Side-chain replacements in a minibinder against a RelE/ParE family toxin

The target is a type II toxin-antitoxin system RelE/ParE family toxin from Planctomycetota.

Target sequence: MSLRLVILPRAELDVAAIFNYIHERNAKGALDWLTAFEVASTKTVNFPESYSLAPEDLSLNRQVRQFFFRTRKGHMYRGLFVVVGDELRVLRVRGKGQPPLAEDELDDSE

Starting binder sequence: MRRRDFSSFQLLYILILVDIARKQRKKGKPVTREELKEYAKSFSPEDEEEVEAIVDEAIDRLEEEQQ

Predicted starting complex, target first:
Amino acid sequence: MSLRLVILPRAELDVAAIFNYIHERNAKGALDWLTAFEVASTKTVNFPESYSLAPEDLSLNRQVRQFFFRTRKGHMYRGLFVVVGDELRVLRVRGKGQPPLAEDELDDSE
Amino acid sequence: MRRRDFSSFQLLYILILVDIARKQRKKGKPVTREELKEYAKSFSPEDEEEVEAIVDEAIDRLEEEQQ
Repeated sequence: MSLRLVILPRAELDVAAIFNYIHERNAKGALDWLTAFEVASTKTVNFPESYSLAPEDLSLNRQVRQFFFRTRKGHMYRGLFVVVGDELRVLRVRGKGQPPLAEDELDDSE
Repeated sequence: MRRRDFSSFQLLYILILVDIARKQRKKGKPVTREELKEYAKSFSPEDEEEVEAIVDEAIDRLEEEQQ
């Protein structure tokens, strides 16, 4: 494993909010969703450059990439990430249909 | 008091536990330590020491809010 996966504070908040939203309706579904996130994010460290640039990167040019994940019955989500040094940093997690994030919503420090 | 040895997923689990506890407190249903352990076991691997550490940190954060 050449890169270390880091979930930045804003992405942690995103994940927790989505988890709790699902959990209030379907506790098992929330756990399945969290597992899907963990599997997908862990896989990104293997070949991060194979993932497409996020639409947000068009205006940032900072190599912000995205990975997609879902549960079998759930909506599609995406995680936005960058590679900084030996870290793969997950910046944000959002539903696929949400509008692109602004620059100040994609802070990669931490 | 920050525990620097938590992994990214462990930090995420801690945050989820804190959020669950906050929501239940808002509903007048404070979450016990045993209930937090039950939640943590559903995320974490089989290691009981990891579960205890995650729950301890979640409780510490919740108590700091009540100062």

All structures and changes in binding described here are computational predictions, unconfirmed by measurement.

(1) As modelled, the D19E+K23F variant may well bind far less tightly than the starting design, which remains the template. In the template's first helix, Asp19 grazes target Ala16 and Asn20, and Lys23 rests against Asn20. The variant yields no reliable pose, so neither replacement can be singled out, although a phenyl ring plausibly suits this polar patch poorly.

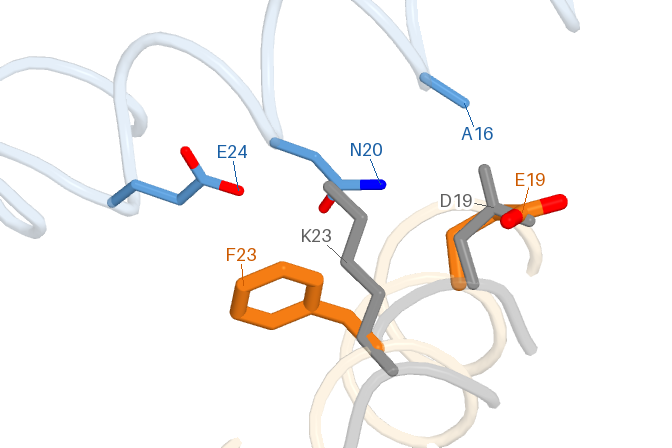
D19E+K23F beside target Ala16, Asn20 and Glu24, with old side chains gray, new ones orange and target residues blue. Each close-up shows one of several predicted models, with close polar atoms joined by dashes; the text follows the consensus of the predictions, so the two can differ.

(2) With L15H in place, the target is predicted to be engaged better, and the variant becomes the template. Binder His15, in the first helix, keeps the leucine's packing against target Glu12, Leu13 and Ala16 and adds a hydrogen bond to Glu12. Giving that carboxylate a polar partner appears to outweigh contacts lost elsewhere, including the bond from binder Ser8 to the backbone of target Leu5.

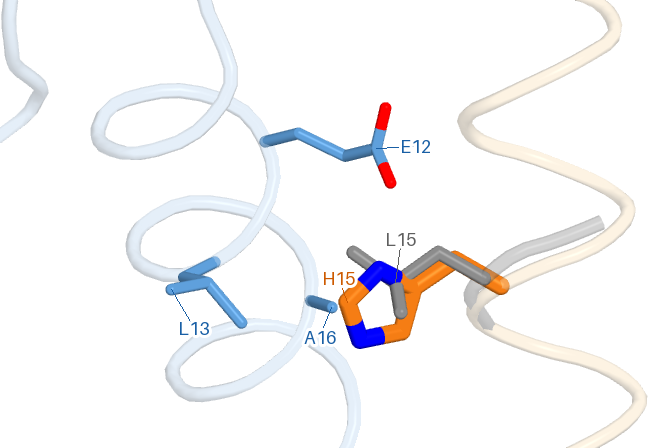
L15H with target Glu12, Leu13 and Ala16.

(3) If the binder is given Y13F+I16V, it is predicted to bind worse, so the template stands. Lacking the tyrosine hydroxyl, binder Phe13 loses the hydrogen bond and packing with target Glu38 and touches only Leu34. Binder Val16 still meets target Ala16 and Phe19, with a smaller side chain. The missing bond is a plausible cause, but the replacements are not separated.

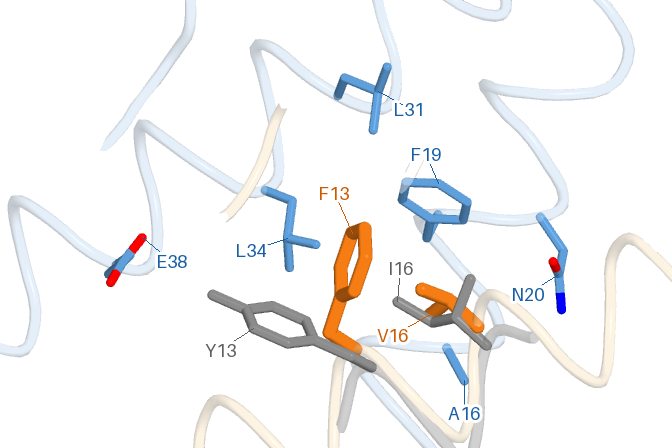
Y13F+I16V with target Ala16, Phe19, Leu31, Leu34 and Glu38.

(4) Engagement of the target by the F9L+D19L+F43V variant is predicted to wane, and it is set aside. Binder Leu9 keeps target Leu5 and Ile7 but no longer reaches Glu38. Binder Leu19 packs against target Ala16 and Asn20, forfeiting the aspartate's hydrogen bond to Asn20. In the binder's second helix, Val43 retains only Leu34 of the target's Phe19, Leu31 and Leu34 patch. Any of these losses could contribute.

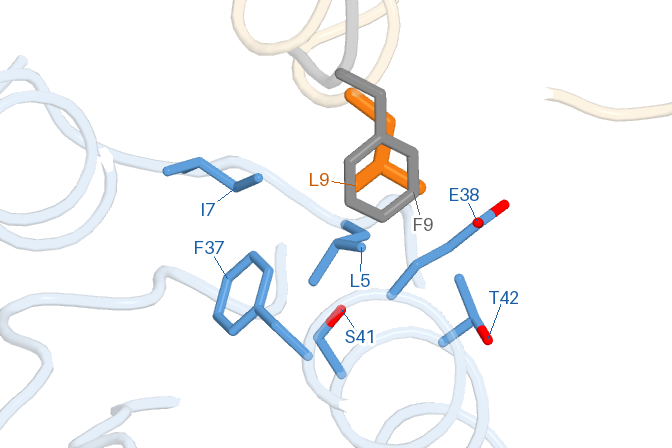
F9L with target Leu5, Ile7, Phe37 and Glu38.

(5) In comparison to the template, the binder carrying F9M+I16L+K23R shows a predicted gain in affinity, and all three replacements are carried forward. Binder Met9 exchanges target Leu5 for Phe37 while keeping Ile7 and Glu38, and binder Leu16 adds target Leu34 to Ala16 and Phe19. Where binder Lys23 forms a salt bridge with target Glu24, arginine packs against that residue and hydrogen-bonds to Asn20 and His23. Fuller nonpolar packing and the guanidinium group's several donors may both help.

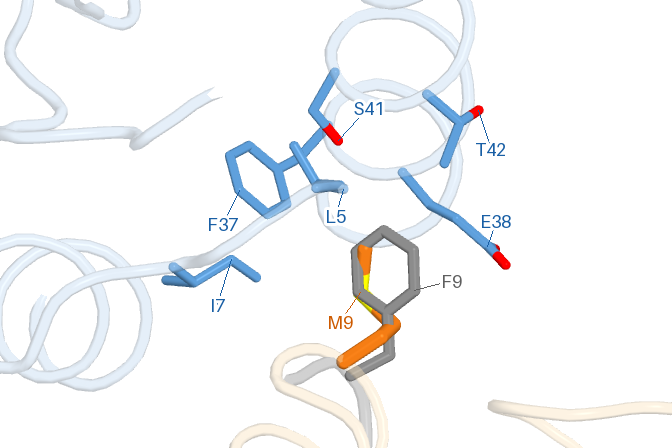
F9M with target Leu5, Ile7, Phe37 and Glu38.

(6) According to the prediction, the F43D variant binds far worse than the template and is discarded. Binder Phe43 covers target Phe19, Leu31 and Leu34, whereas aspartate makes no lasting contact, and some contacts from binder His15, Asp19 and Ile20 also lapse. A short, charged side chain presumably cannot stand in for a ring on this hydrophobic patch.

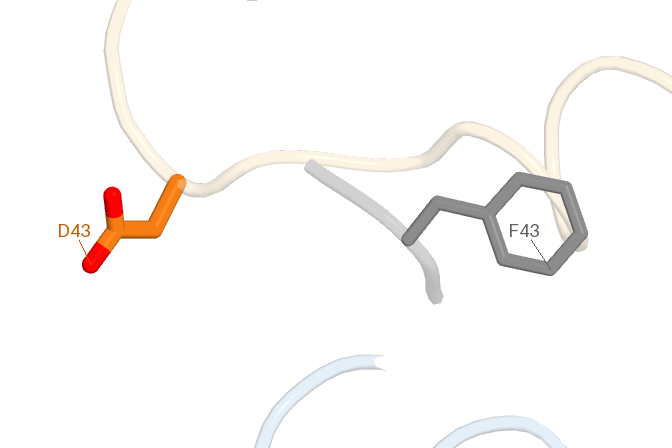
F43D, with the old binder laid onto the new pose and no target residue close enough to draw.

(7) Taken as a whole, the R3G+L11R+H15R variant is predicted to bind about as tightly as the template, which is retained. Binder position 3 lies in a loop without steady target contact, and position 11 only brushes target Glu12 with either side chain. Binder Arg15 still packs against target Glu12 and Ala16, with a salt bridge to Glu12 replacing the histidine's hydrogen bond. Either polar partner seems acceptable.

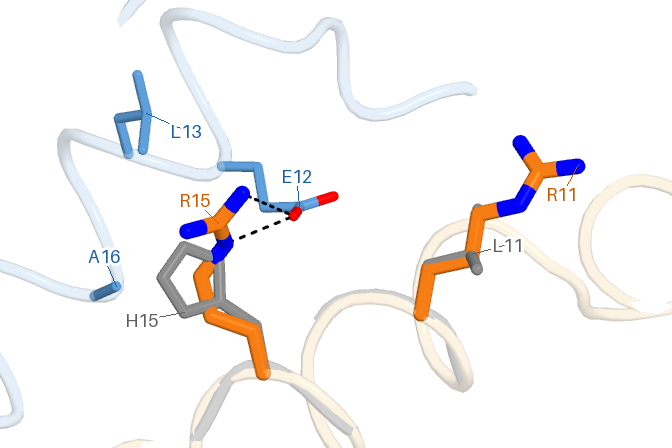
L11R and H15R with target Glu12, Leu13 and Ala16.

(8) With only L11R in place, the target is expected to be engaged about as well as before, leaving the template unchanged. Binder Arg11, like the leucine, merely skims target Glu12, and no salt bridge forms despite the opposite charges.

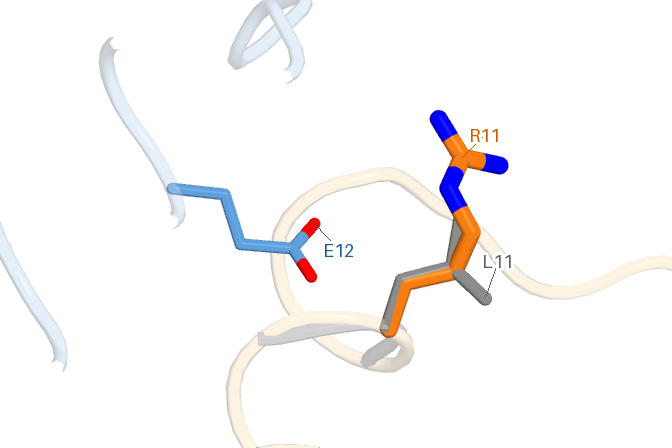
L11R with target Glu12.

(9) If the binder is given L11K, it is expected to bind much as before, and the lysine is not adopted. It too makes only glancing contact with target Glu12, suggesting that binder position 11 is too peripheral for a positive charge alone to matter.

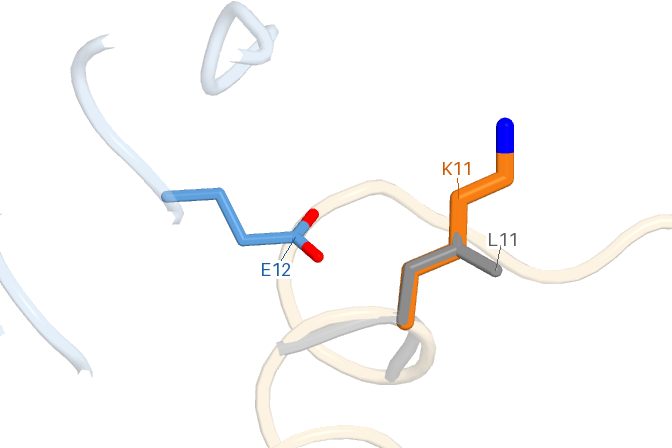
L11K with target Glu12.

(10) Engagement by the D19S+I20V variant is predicted to fall sharply, so the template holds. Binder Ser19 preserves the hydrogen bond to target Asn20 but not the aspartate's packing against it. Binder Val20 keeps target His23 and loses Phe19. Shortening both neighbours may leave this stretch underpacked, and the surviving bond is apparently not enough.

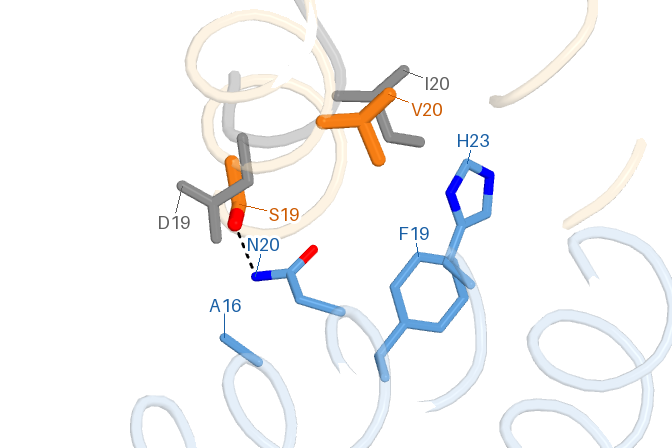
D19S+I20V with target Ala16, Phe19, Asn20 and His23.

(11) Compared with the template, the binder carrying S8L+S42L shows a large predicted loss of affinity and is dropped. Binder Ser8 lies against Val6 and Ile7 of a target strand and hydrogen-bonds to the Ile7 backbone, while binder Ser42 touches target Leu31. The variant has no dependable pose. Leucine lacks the hydroxyl and could crowd either site, but these explanations remain inferences.

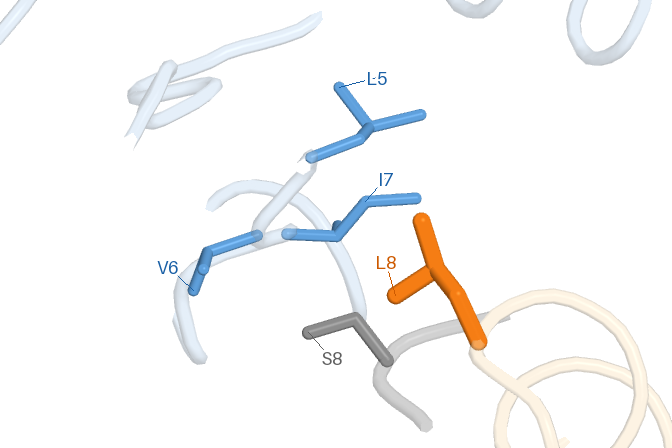
S8L with target Leu5, Val6 and Ile7.

(12) According to the prediction, K26R+V31L+D60E leaves binding about the same, and the template is kept. These conservative replacements fall in the binder's first helix, a loop and the third helix, and none contacts the target consistently before or after.

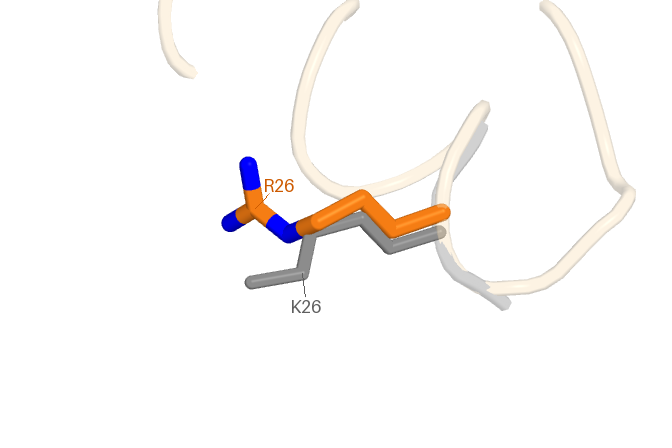
K26R, with no target residue near enough to draw.

(13) The L11R+E46M variant is predicted to bind more tightly than the template, and it takes over that role. Binder Arg11 brushes target Ile7 as well as Glu12, loop position 46 has no stable target contact with either side chain, and binder Phe43 loses target Phe19. Since L11R alone is neutral in trial 8, the gain probably depends on E46M, alone or in combination. The contacts do not explain it.

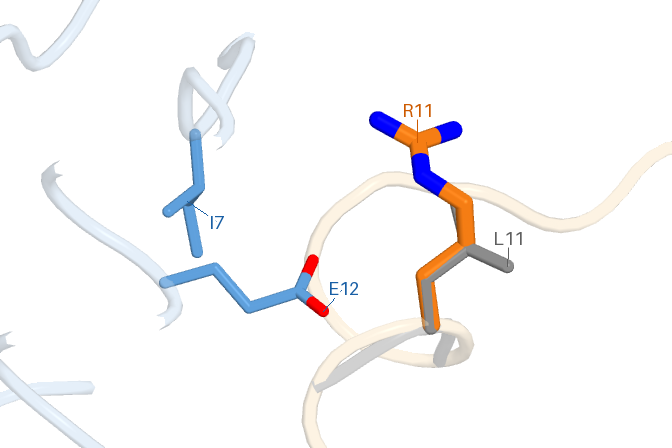
L11R with target Ile7 and Glu12.

(14) With Y13M+R23L+F43E in place, predicted engagement is far worse, and the template stays. Binder Met13 gives up the tyrosine's hydrogen bond to target Glu38 and only grazes Leu34. Binder Leu23 still touches target Glu24 but loses the arginine's salt bridge there and its bonds to Asn20 and His23. Binder Glu43 keeps target Leu31 and Leu34 and hydrogen-bonds to Thr35, yet brings negative charge close to Glu38. Lost polar pairings and repulsion may both contribute.

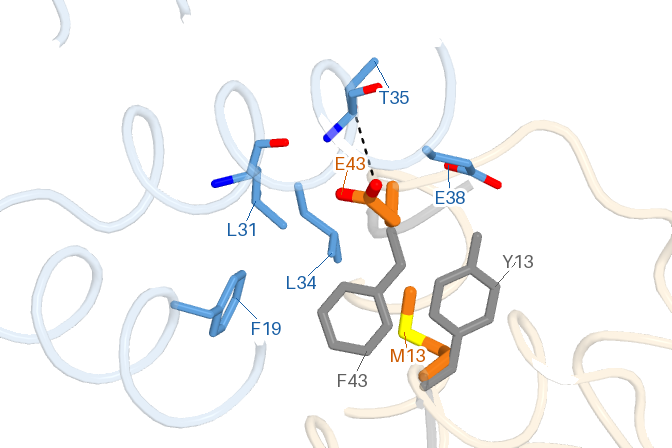
Y13M and F43E with target Leu31, Leu34, Thr35 and Glu38.

(15) If the binder is given L12F+R23N, it is expected to bind far worse, so neither replacement is kept. Binder Leu12 nestles against target Val15 and Phe37, where a ring may be too bulky. Asparagine at binder position 23 lacks arginine's reach and its charge for target Glu24. No trustworthy pose emerges to test either idea.

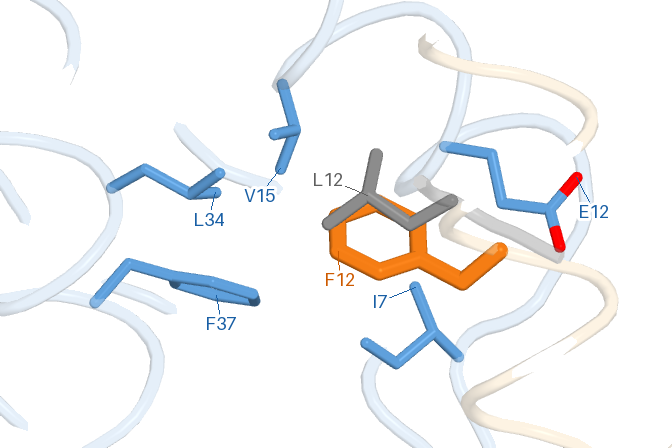
L12F with target Ile7, Glu12, Val15, Leu34 and Phe37.

(16) Engagement by the L16M variant is predicted to weaken greatly, and leucine is retained. Binder Met16 touches the same target residues, Ala16, Phe19 and Leu34, so its own contacts do not account for the loss. Elsewhere, binder Met9 loses target Ile7, binder Leu12 loses target Phe37, and binder Tyr13 stops packing against target Glu38. Although other contacts form, the longer, unbranched chain may unsettle how the helix sits.

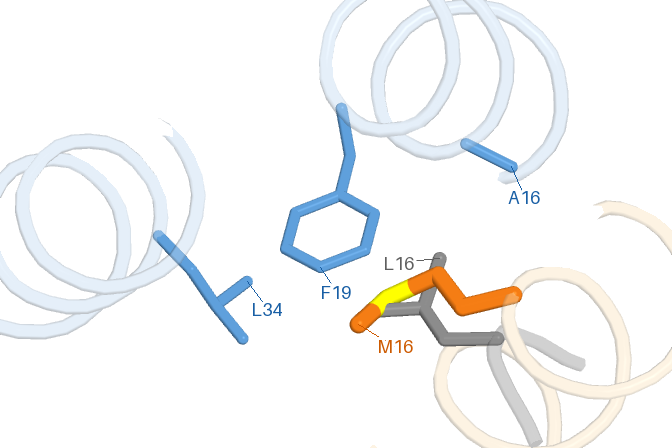
L16M with target Ala16, Phe19 and Leu34.

(17) Relative to the template, the binder carrying A40V+Q66A shows essentially no change in predicted affinity and is not taken forward. These positions, in the binder's second and third helices, make no sustained target contact in either form.

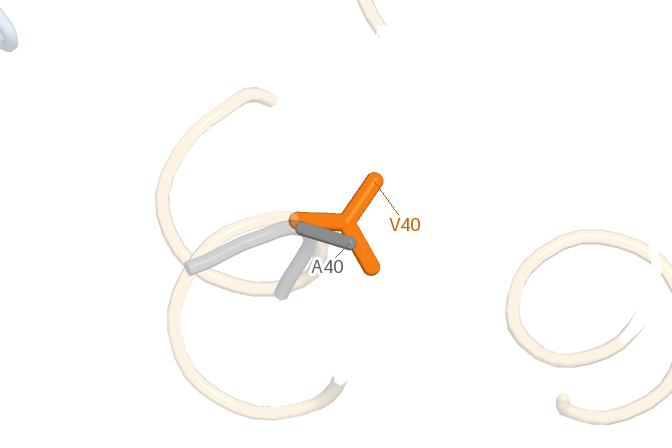
A40V, with no target residue close enough to draw.

(18) According to the prediction, the E52D variant binds about as well as the template, which again stands. The replacement shortens an acidic side chain in the binder's third helix, and neither version steadily touches the target.

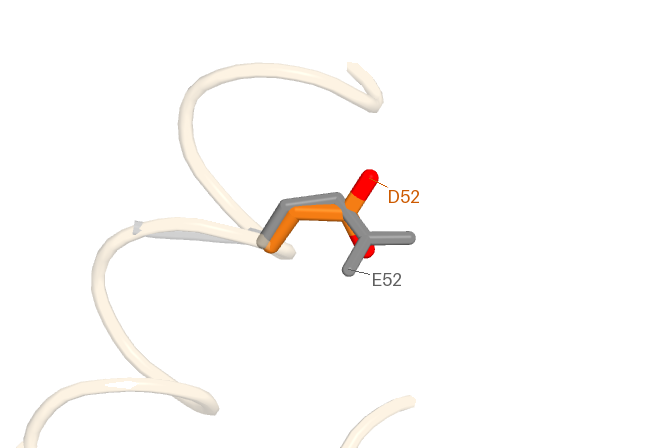
E52D, with no target residue near enough to draw.

The best design is the template from trial 13, carrying F9M+L11R+L15H+I16L+K23R+E46M. It has a confidently modelled interface and is predicted to bind far better than the starting design.

Final binder sequence: MRRRDFSSMQRLYIHLLVDIARRQRKKGKPVTREELKEYAKSFSPMDEEEVEAIVDEAIDRLEEEQQ

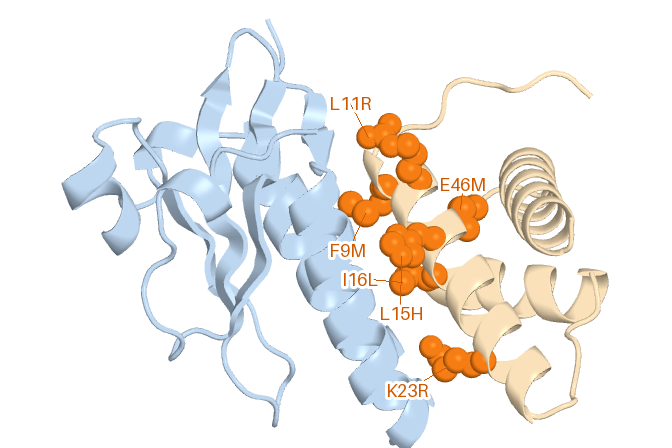
The final complex, with the target pale blue, the binder pale orange and side chains that differ from the start as orange spheres.

The predictions favor a binder whose first helix combines closely fitted nonpolar side chains with polar partners for the target's acids and Asn20. The nonpolar contacts come from binder Met9 on target Ile7, binder Leu12 on target Val15 and Phe37, and binder Leu16 on target Ala16, Phe19 and Leu34. Binder Ile20 adds packing on target His23, and second-helix Phe43 covers target Leu31 and Leu34.

Among polar contacts, the best-supported choice is histidine at binder position 15 for target Glu12, with arginine apparently tolerated. On evidence from combined replacements, the predictions also favor binder Ser8 against the target strand, binder Tyr13 for target Glu38, binder Asp19 for target Asn20, and binder Arg23 for target Asn20, His23 and Glu24. Binder Met46 is worth keeping, though its role is unexplained.

The clearest things to avoid are aspartate at binder position 43 and methionine at 16. Less certainly, the predictions disfavor enlarging binder positions 8, 12 or 42, shortening 19 and 20, and removing the hydroxyl at 13 or the positive charge at 23.